# A minibinder for an Asp23/Gls24 family protein

A tyrosine, flanked along its helix by two acidic residues, marks the binding site on the target, an Asp23/Gls24 family envelope stress response protein from Coriobacteriia.

Target sequence: MAQTIPGTLRVSNDVIADLAGYAALECYGVVGMAYTDAQDNIVRLLSLGSLRKGIDVSTCEGRVKVDLHTVLEQGVNMASVSCNLESAVRFTLKEVAEIDNADVTVHVEDLRANK

Starting binder: SDEAIVAIIMAIAIEQAPQRPGYQKSRMKRYMFLLAYAHSVAMNMGVDSPEMMERLKEAIEEYLDQ

Folding the sequences together gives this model.
Amino acid sequence: MAQTIPGTLRVSNDVIADLAGYAALECYGVVGMAYTDAQDNIVRLLSLGSLRKGIDVSTCEGRVKVDLHTVLEQGVNMASVSCNLESAVRFTLKEVAEIDNADVTVHVEDLRANK
Amino acid sequence: SDEAIVAIIMAIAIEQAPQRPGYQKSRMKRYMFLLAYAHSVAMNMGVDSPEMMERLKEAIEEYLDQ
């Protein structure tokens, strides 16, 4: 099969969110994702199957934007972890999904004592 | 049947995903590549429902656990 055209893989925003979540969990200092429920409670998303709820993916003018709402380990350097996470997610989306120019933003929503 | 559709999609993903650089870096990378290819095939076949995607994720996990 010829595979010389951009986007030879067709992936949805849901799969982009899944990939971003999987990449994030491999990063040092990242415990999982978070979202805020209807009662303004922070809900921690610690399993692979649930991470997507804490990840917003949109497409604007041909660019993919990914917003990661994260839970980090208490005591980590949040700026360093966020920078590494942004880079890791961007690289994974390029490597796996052939998305070259994703805008990745990390939001630290909660901290957890490491267990 | 859904089992036959899953088998077709998985056969294609298992053939194509290992050709990518980085596929062998980790089990998580193998999962990610298989998922991307399986999803793409499901979309091209018009069978990419949430239920089918869950079945494909399970099939990928089973394949990798062998």
């Amino acid at each position: 099969m010829a595979q010389t055209i951009p986007g030879t893989l067709r992936v949805s925003n849901d799969v982009i969110a899944d990939l971003a979540g999987y990449a994030a969990l491999e990063c040092y200092g990242v415990v999982g994702m978070a979202y805020t429920d209807a009662q303004d409670n922070i809900v921690r998303l610690l399993s692979l199957g649930s991470l997507r709820k804490g990840i917003d993916v949109s497409t604007c003018e041909g660019r993919v934007k990914v917003d990661l709402h994260t839970v980090l380990e208490q005591g980590v350097n949040m700026a360093s972890v966020s920078c590494n996470l942004e880079s890791a997610v961007r690289f994974t989306l390029k490597e796996v999904a052939e998305i070259d120019n994703a805008d990745v933003t990390v939001h630290v929503e909660d901290l957890r004592a490491n267990k | 049947s859904d089992e036959a559709i899953v088998a077709i999609i998985m056969a294609i993903a298992i053939e194509q995903a290992p050709q990518r650089p980085g596929y062998q870096k980790s089990r998580m990378k193998r999962y990610m590549f298989l998922l991307a290819y399986a999803h793409s095939v499901a979309m091209n076949m018009g069978v990419d429902s949430p239920e089918m995607m869950e079945r494909l994720k399970e099939a990928i996990e089973e394949y990798l656990d062998q």

All structures and binding effects here are inferred by computation, not measured. Each step mutates the binder and is compared with the reference, the best design so far.

## The second helix and its preceding loop

Step 1, M to Y at position 28 with S to W at position 40, gives a far poorer predicted binder. In the reference, binder M28 rests against target Y22, E26 and L48, while binder S40 hydrogen-bonds to the backbone of target R10. The variant cannot be placed reliably, so crowding by the rings is only a conjecture.

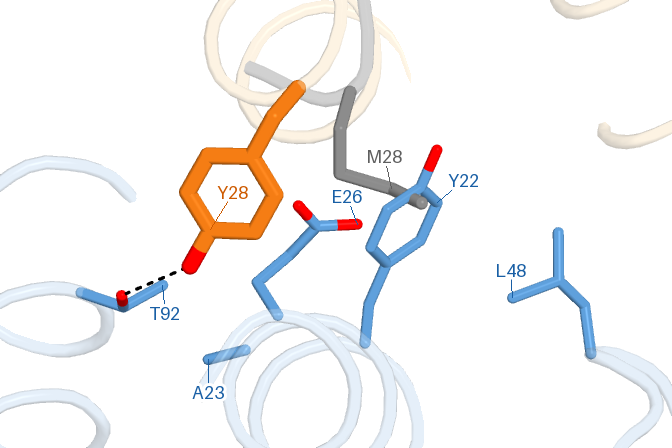
M to Y at position 28 near target Y22, E26 and L48, with the old side chain gray, the new one orange and target residues blue. Only one of the repeated predictions is pictured each time, with dashes for its possible hydrogen bonds; the discussion ignores those that don't recur across predictions.

Step 2 changes R to H at position 20 and G to I at position 22, and is inferior by the score. Both new loop residues contact target E95, and the isoleucine also meets target F91. However, binder position 20 loses its salt bridge to target E98, as binder K25 does to target E95. Charge pairing may matter more here than added packing.

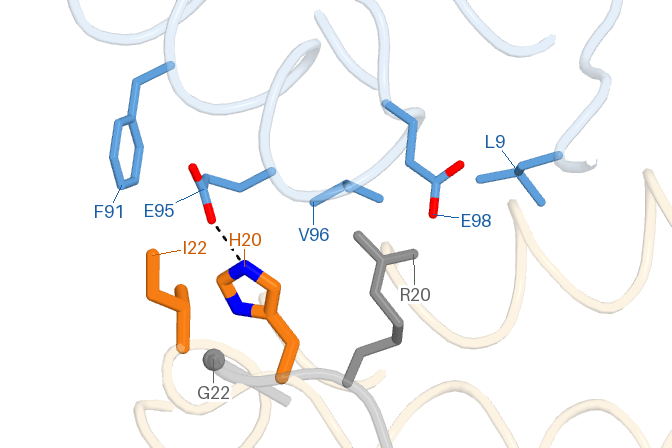
R to H at position 20 and G to I at position 22, beside target F91, E95 and E98.

With K to R at position 29, M to L at position 32 and Y to R at position 37, step 3 is less likely to bind, by the model. Binder position 29 trades a salt bridge with target E95 for a hydrogen bond to T92, and binder R37 pairs with target E98. The shorter, branched leucine keeps target L19, Y22 and V96 but loses A23 and T92.

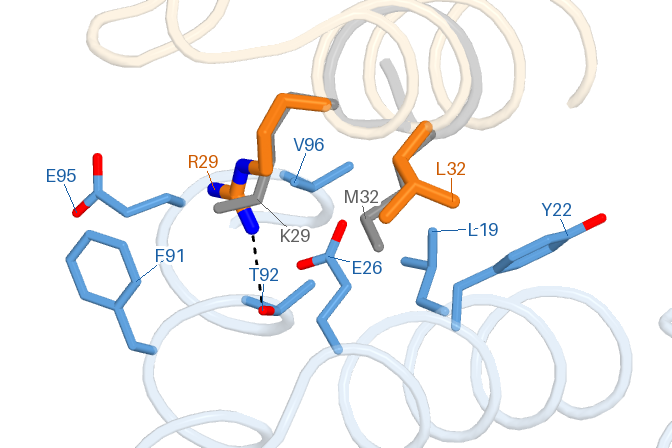
M to L at position 32 and K to R at position 29, among target L19, Y22, T92 and E95.

Step 4 combines M to L at position 32, M to R at position 43 and N to E at position 44, and is greatly inferior by the score. No dependable complex emerges. Binder M43 had covered target R10 and V11, and binder N44 had hydrogen-bonded to that arginine, which might repel the incoming one.

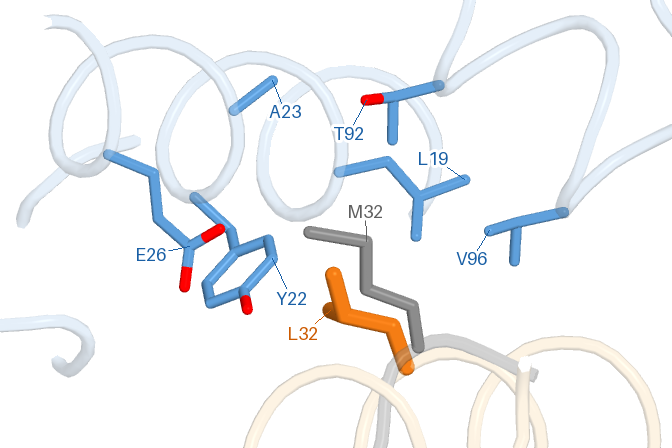
M to L at position 32, with target L19, Y22 and V96.

Step 5, M to R at position 28 and L to P at position 35, yields a much poorer predicted binder, with no trustworthy placement. Binder L35 only grazes target D18 and Y22, but it lies mid-helix, where proline probably disrupts the backbone.

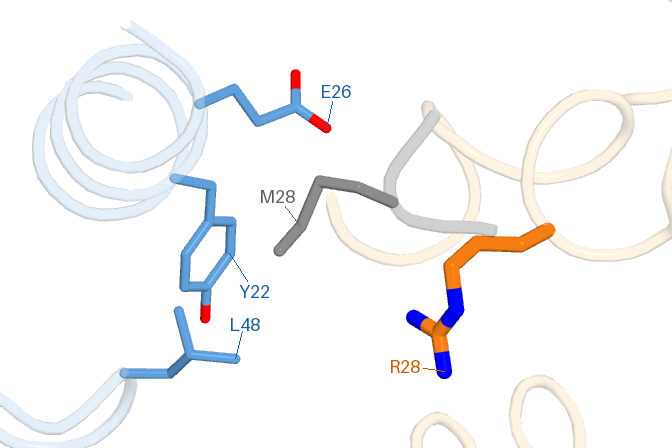
M to R at position 28, laid onto the reference pose beside target Y22, E26 and L48.

## The acidic patch and the S12 loop

Step 6 applies K to R at position 29 and Y to R at position 37, giving a better predicted binder that becomes the reference. Binder R29 retains the bridge to target E95 and adds one to E26, plus a hydrogen bond to T92. Binder R37 still lies against target L9 and now pairs with E98. Arginine's long reach and broad charged group seem to suit these acids. Step 3 differs only by leucine at position 32, which isolates that mutation as its liability.

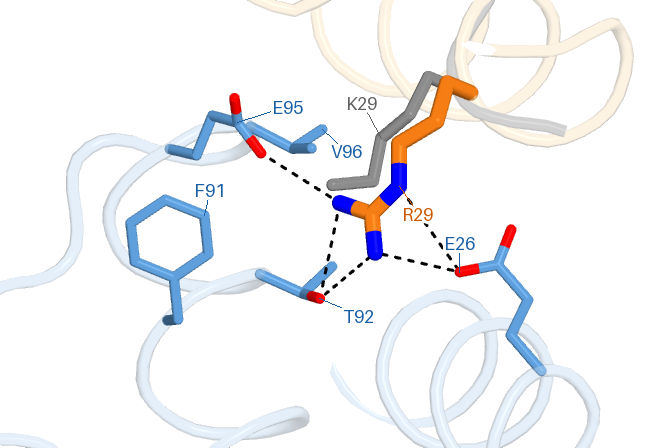
K to R at position 29, with target E26, T92 and E95.

Step 7 changes E to R at position 15, M to R at position 28 and H to D at position 39, and is far more likely to bind, by the model. All three pass into the new reference. Binder R15, in the first helix, makes no lasting contact, and binder R28 lies on target Y22 and E26, leaving L48. Like the histidine, binder D39 touches target V15 and hydrogen-bonds to the backbone and side chain of S12. A compact carboxylate may accept those bonds better, but no mutation can be credited alone.

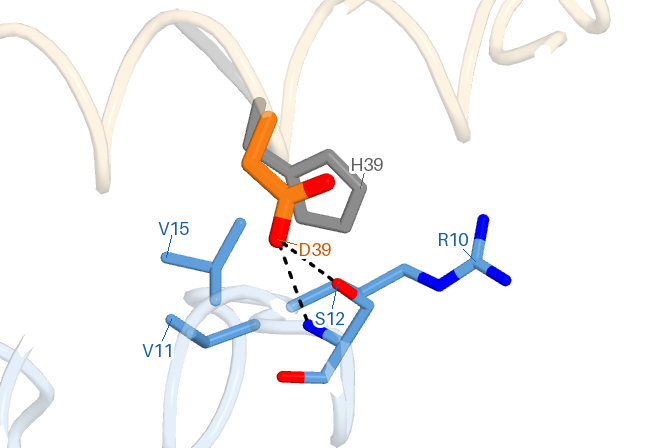
H to D at position 39, beside target V11, S12 and V15.

Step 8 brings R to V at position 20, R to K at position 28 and A to V at position 36, and is inferior by the score. Binder K28 pairs with target E26, and binder V36 reaches target L9 and L19. Yet position 20 loses target E98, binder R29 loses its bonds to target E26 and T92, and binder S40 loses a backbone bond to target R10. These losses apparently outweigh the gains.

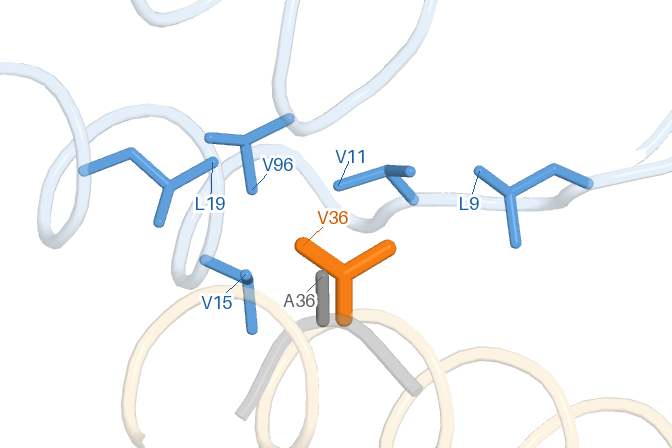
A to V at position 36, among target L9, V11 and L19.

In step 9, F to P at position 33, D to E at position 39 and N to L at position 44 produce a far poorer predicted binder. Its position on the target is unresolved. Proline removes the ring lying on target E95 and V96 and may distort the helix, while leucine cannot reproduce asparagine's hydrogen bond to target R10.

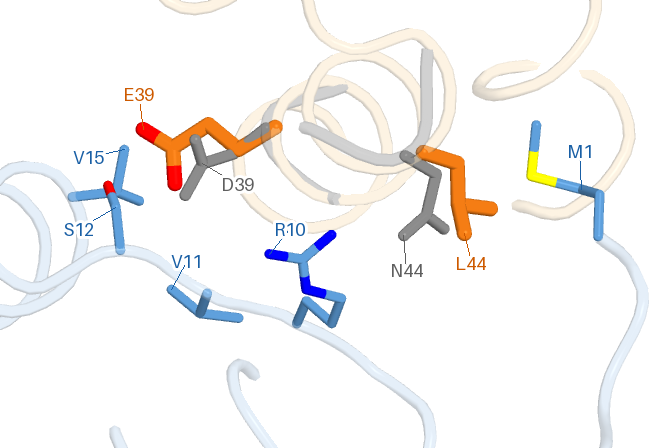
D to E at position 39 and N to L at position 44, overlaid on the reference pose near target R10 and S12.

## The surface around target E95 and V96

Step 10, R to L at position 29 with F to N at position 33, is less likely to bind, by the model. Leucine gives up the bonds to target E26, T92 and E95 and merely brushes V96. Asparagine keeps target V96 but not E95, so the acidic patch appears short of partners.

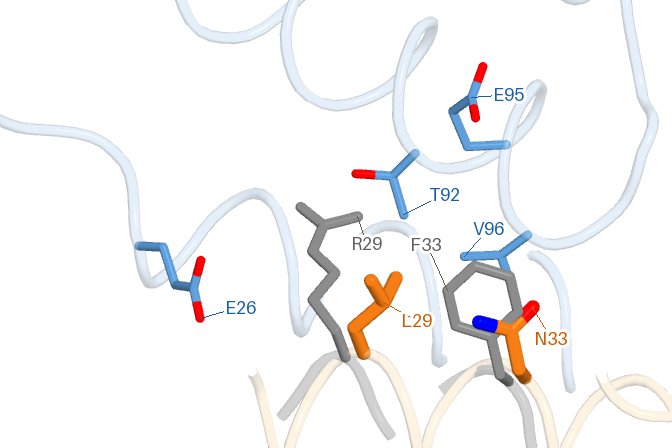
R to L at position 29 and F to N at position 33, facing target E26, E95 and V96.

Step 11 introduces I to V at position 12, R to E at position 29 and F to I at position 33, and is far inferior by the score. Binder position 12 has little contact to lose. Binder E29 disengages, plausibly repelled by target E26 and E95, and binder I33 touches only target V96.

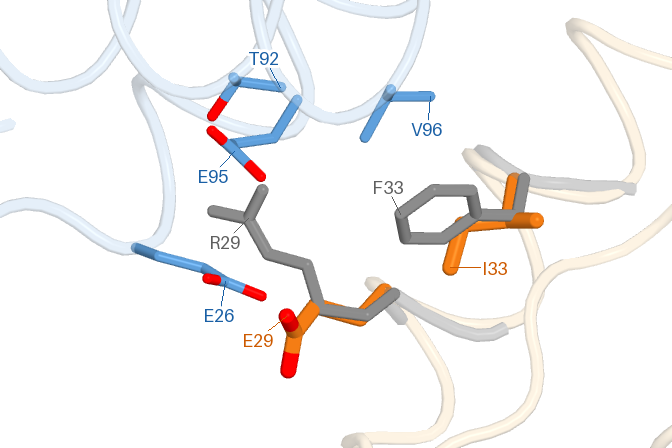
R to E at position 29 and F to I at position 33, facing target E26, E95 and V96.

## The helix face from target R10 to E26

Step 12 changes R to A at position 37, D to H at position 39 and S to W at position 40, making a much poorer predicted binder without a credible docked structure. Alanine cannot form a salt bridge with target E98. Tryptophan, as in step 1, may obstruct the close approach to target R10 that serine allows.

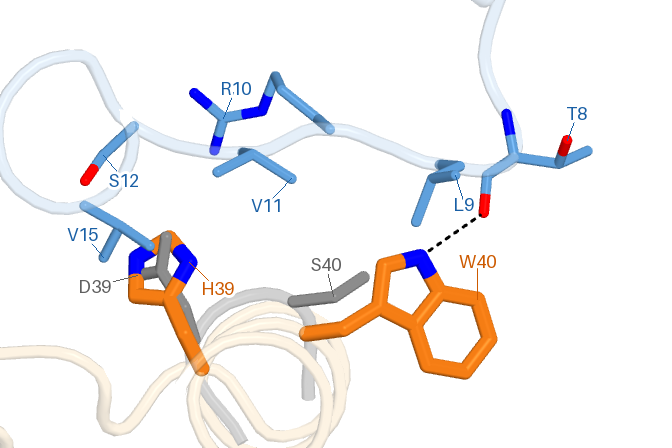
D to H at position 39 and S to W at position 40, along target L9, R10 and S12.

After F to S at position 33, A to R at position 36 and V to L at position 41, step 13 is far less likely to bind, by the model. Its arrangement is uncertain. Binder V41 has no persistent partner, but binder A36 sits close to target L9, V11 and V96, where a large charged group probably fits badly. Losing the phenylalanine ring may add to the cost.

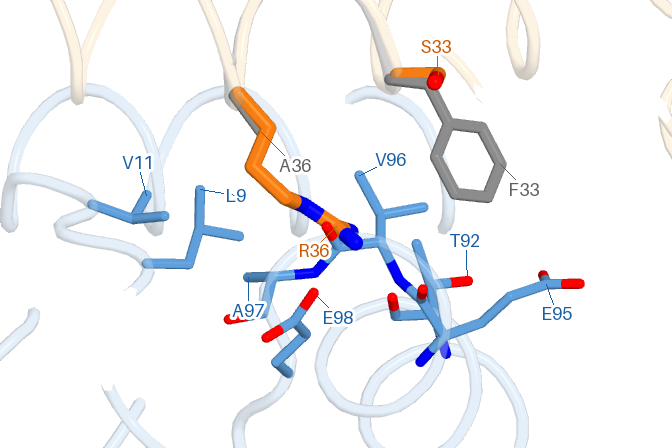
A to R at position 36 and F to S at position 33, superimposed on the reference pose near target L9, V11 and V96.

Step 14 makes R to K at position 29, F to L at position 33 and K to Q at position 57, and is greatly inferior by the score. Binder K29 only skims target E26, binder L33 keeps target V96 without E95, and binder Q57, in the third helix, forfeits the salt bridge to target D18. Even chemically modest mutations can together strip several contacts.

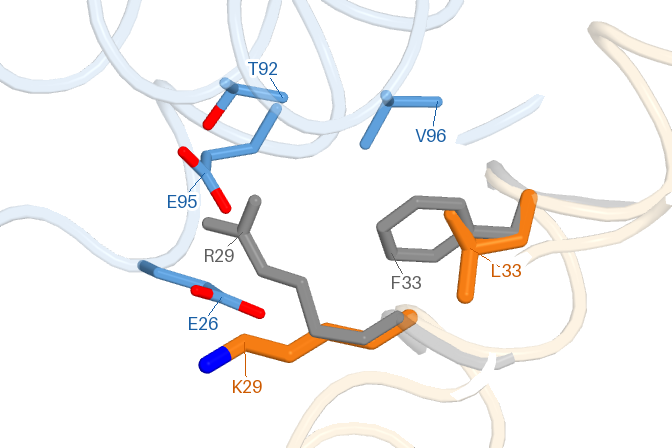
R to K at position 29 and F to L at position 33, with target E26, E95 and V96.

Step 15, R to M at position 29 and D to Y at position 39, is a far poorer predicted binder, with no settled binding mode. Methionine lacks the charge that engaged target E26 and E95, and tyrosine may be too bulky beside target S12.

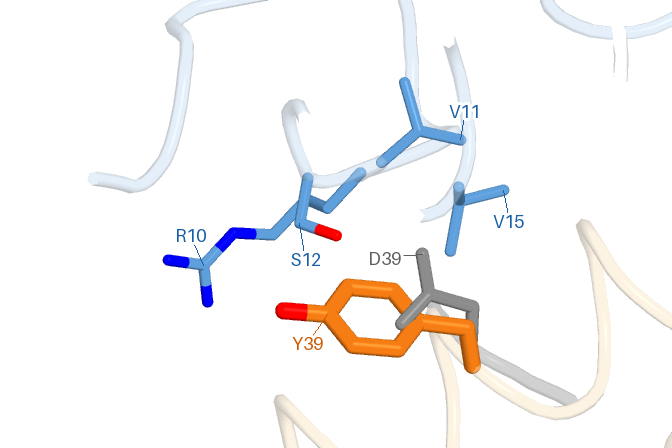
D to Y at position 39, near target S12 and V15.

Step 16 pairs R to Y at position 20 with D to L at position 39 and is much less likely to bind, by the model. Its contacts cannot be assigned reliably, but tyrosine offers no charge for target E98, and leucine no side-chain acceptor for target S12.

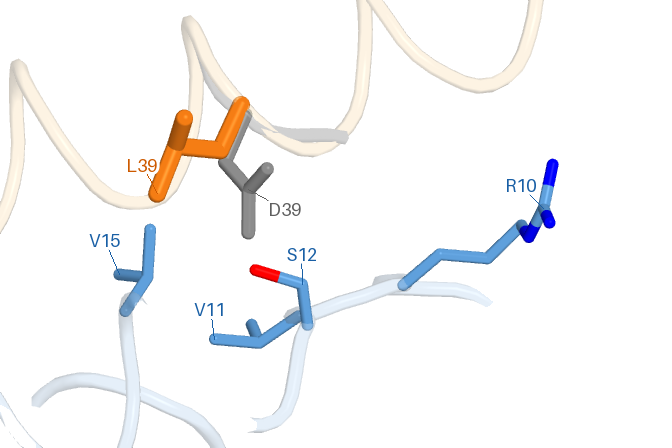
D to L at position 39, placed on the reference pose beside target S12 and V15.

In step 17, G to K at position 22 and M to W at position 32 leave the design far inferior by the score. The lysine finds no stable partner. Tryptophan keeps target L19 and Y22 but exchanges V96 for D18, and the binder shifts, losing its bridge to target E98 and its hydrogen bond to T92. The ring is probably too large for this space.

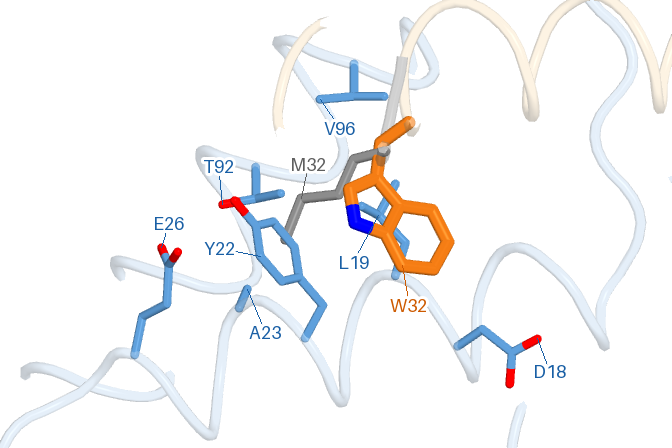
M to W at position 32, among target D18, L19, Y22 and V96.

## The whole interface

The best design comes from step 7 and is a far better predicted binder than the start. It carries R29 and R37 from step 6, together with R15, R28 and D39.

Final binder: SDEAIVAIIMAIAIRQAPQRPGYQKSRRRRYMFLLARADSVAMNMGVDSPEMMERLKEAIEEYLDQ

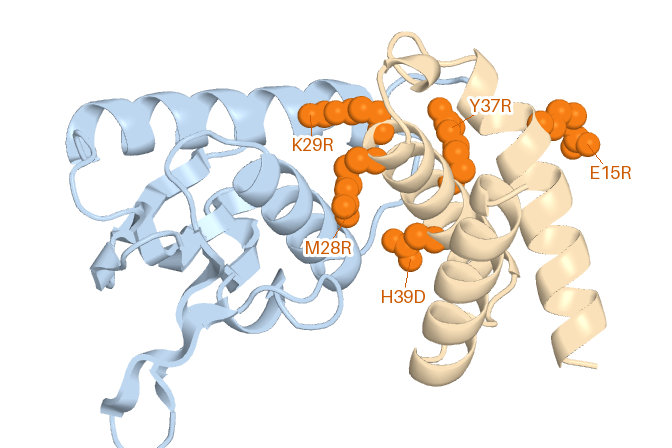
The final complex, with the target pale blue, the binder pale orange and side chains that differ from the start as orange spheres.

The predictions favor an unbroken helix with a hydrophobic centre and positively charged flanks. At the centre, flexible binder M32 fits target L19, Y22 and V96, with aromatic binder F33 alongside. Around them, binder R29 spans target E26 and E95, binder R20 and R37 pair with target E98, and binder K25 and K57 meet target E95 and D18. Along the target loop from L9 to S12, compact residues are preferred: binder A36 and the hydrogen-bonding D39 and S40.

The predictions disfavor proline within the helix, bulk at positions 36, 39 and 40, leucine or tryptophan at position 32, and removal of positive charge facing the acidic patch. Only the preference for methionine over leucine at position 32 is isolated; the others are inferred from grouped mutations and modelled contacts.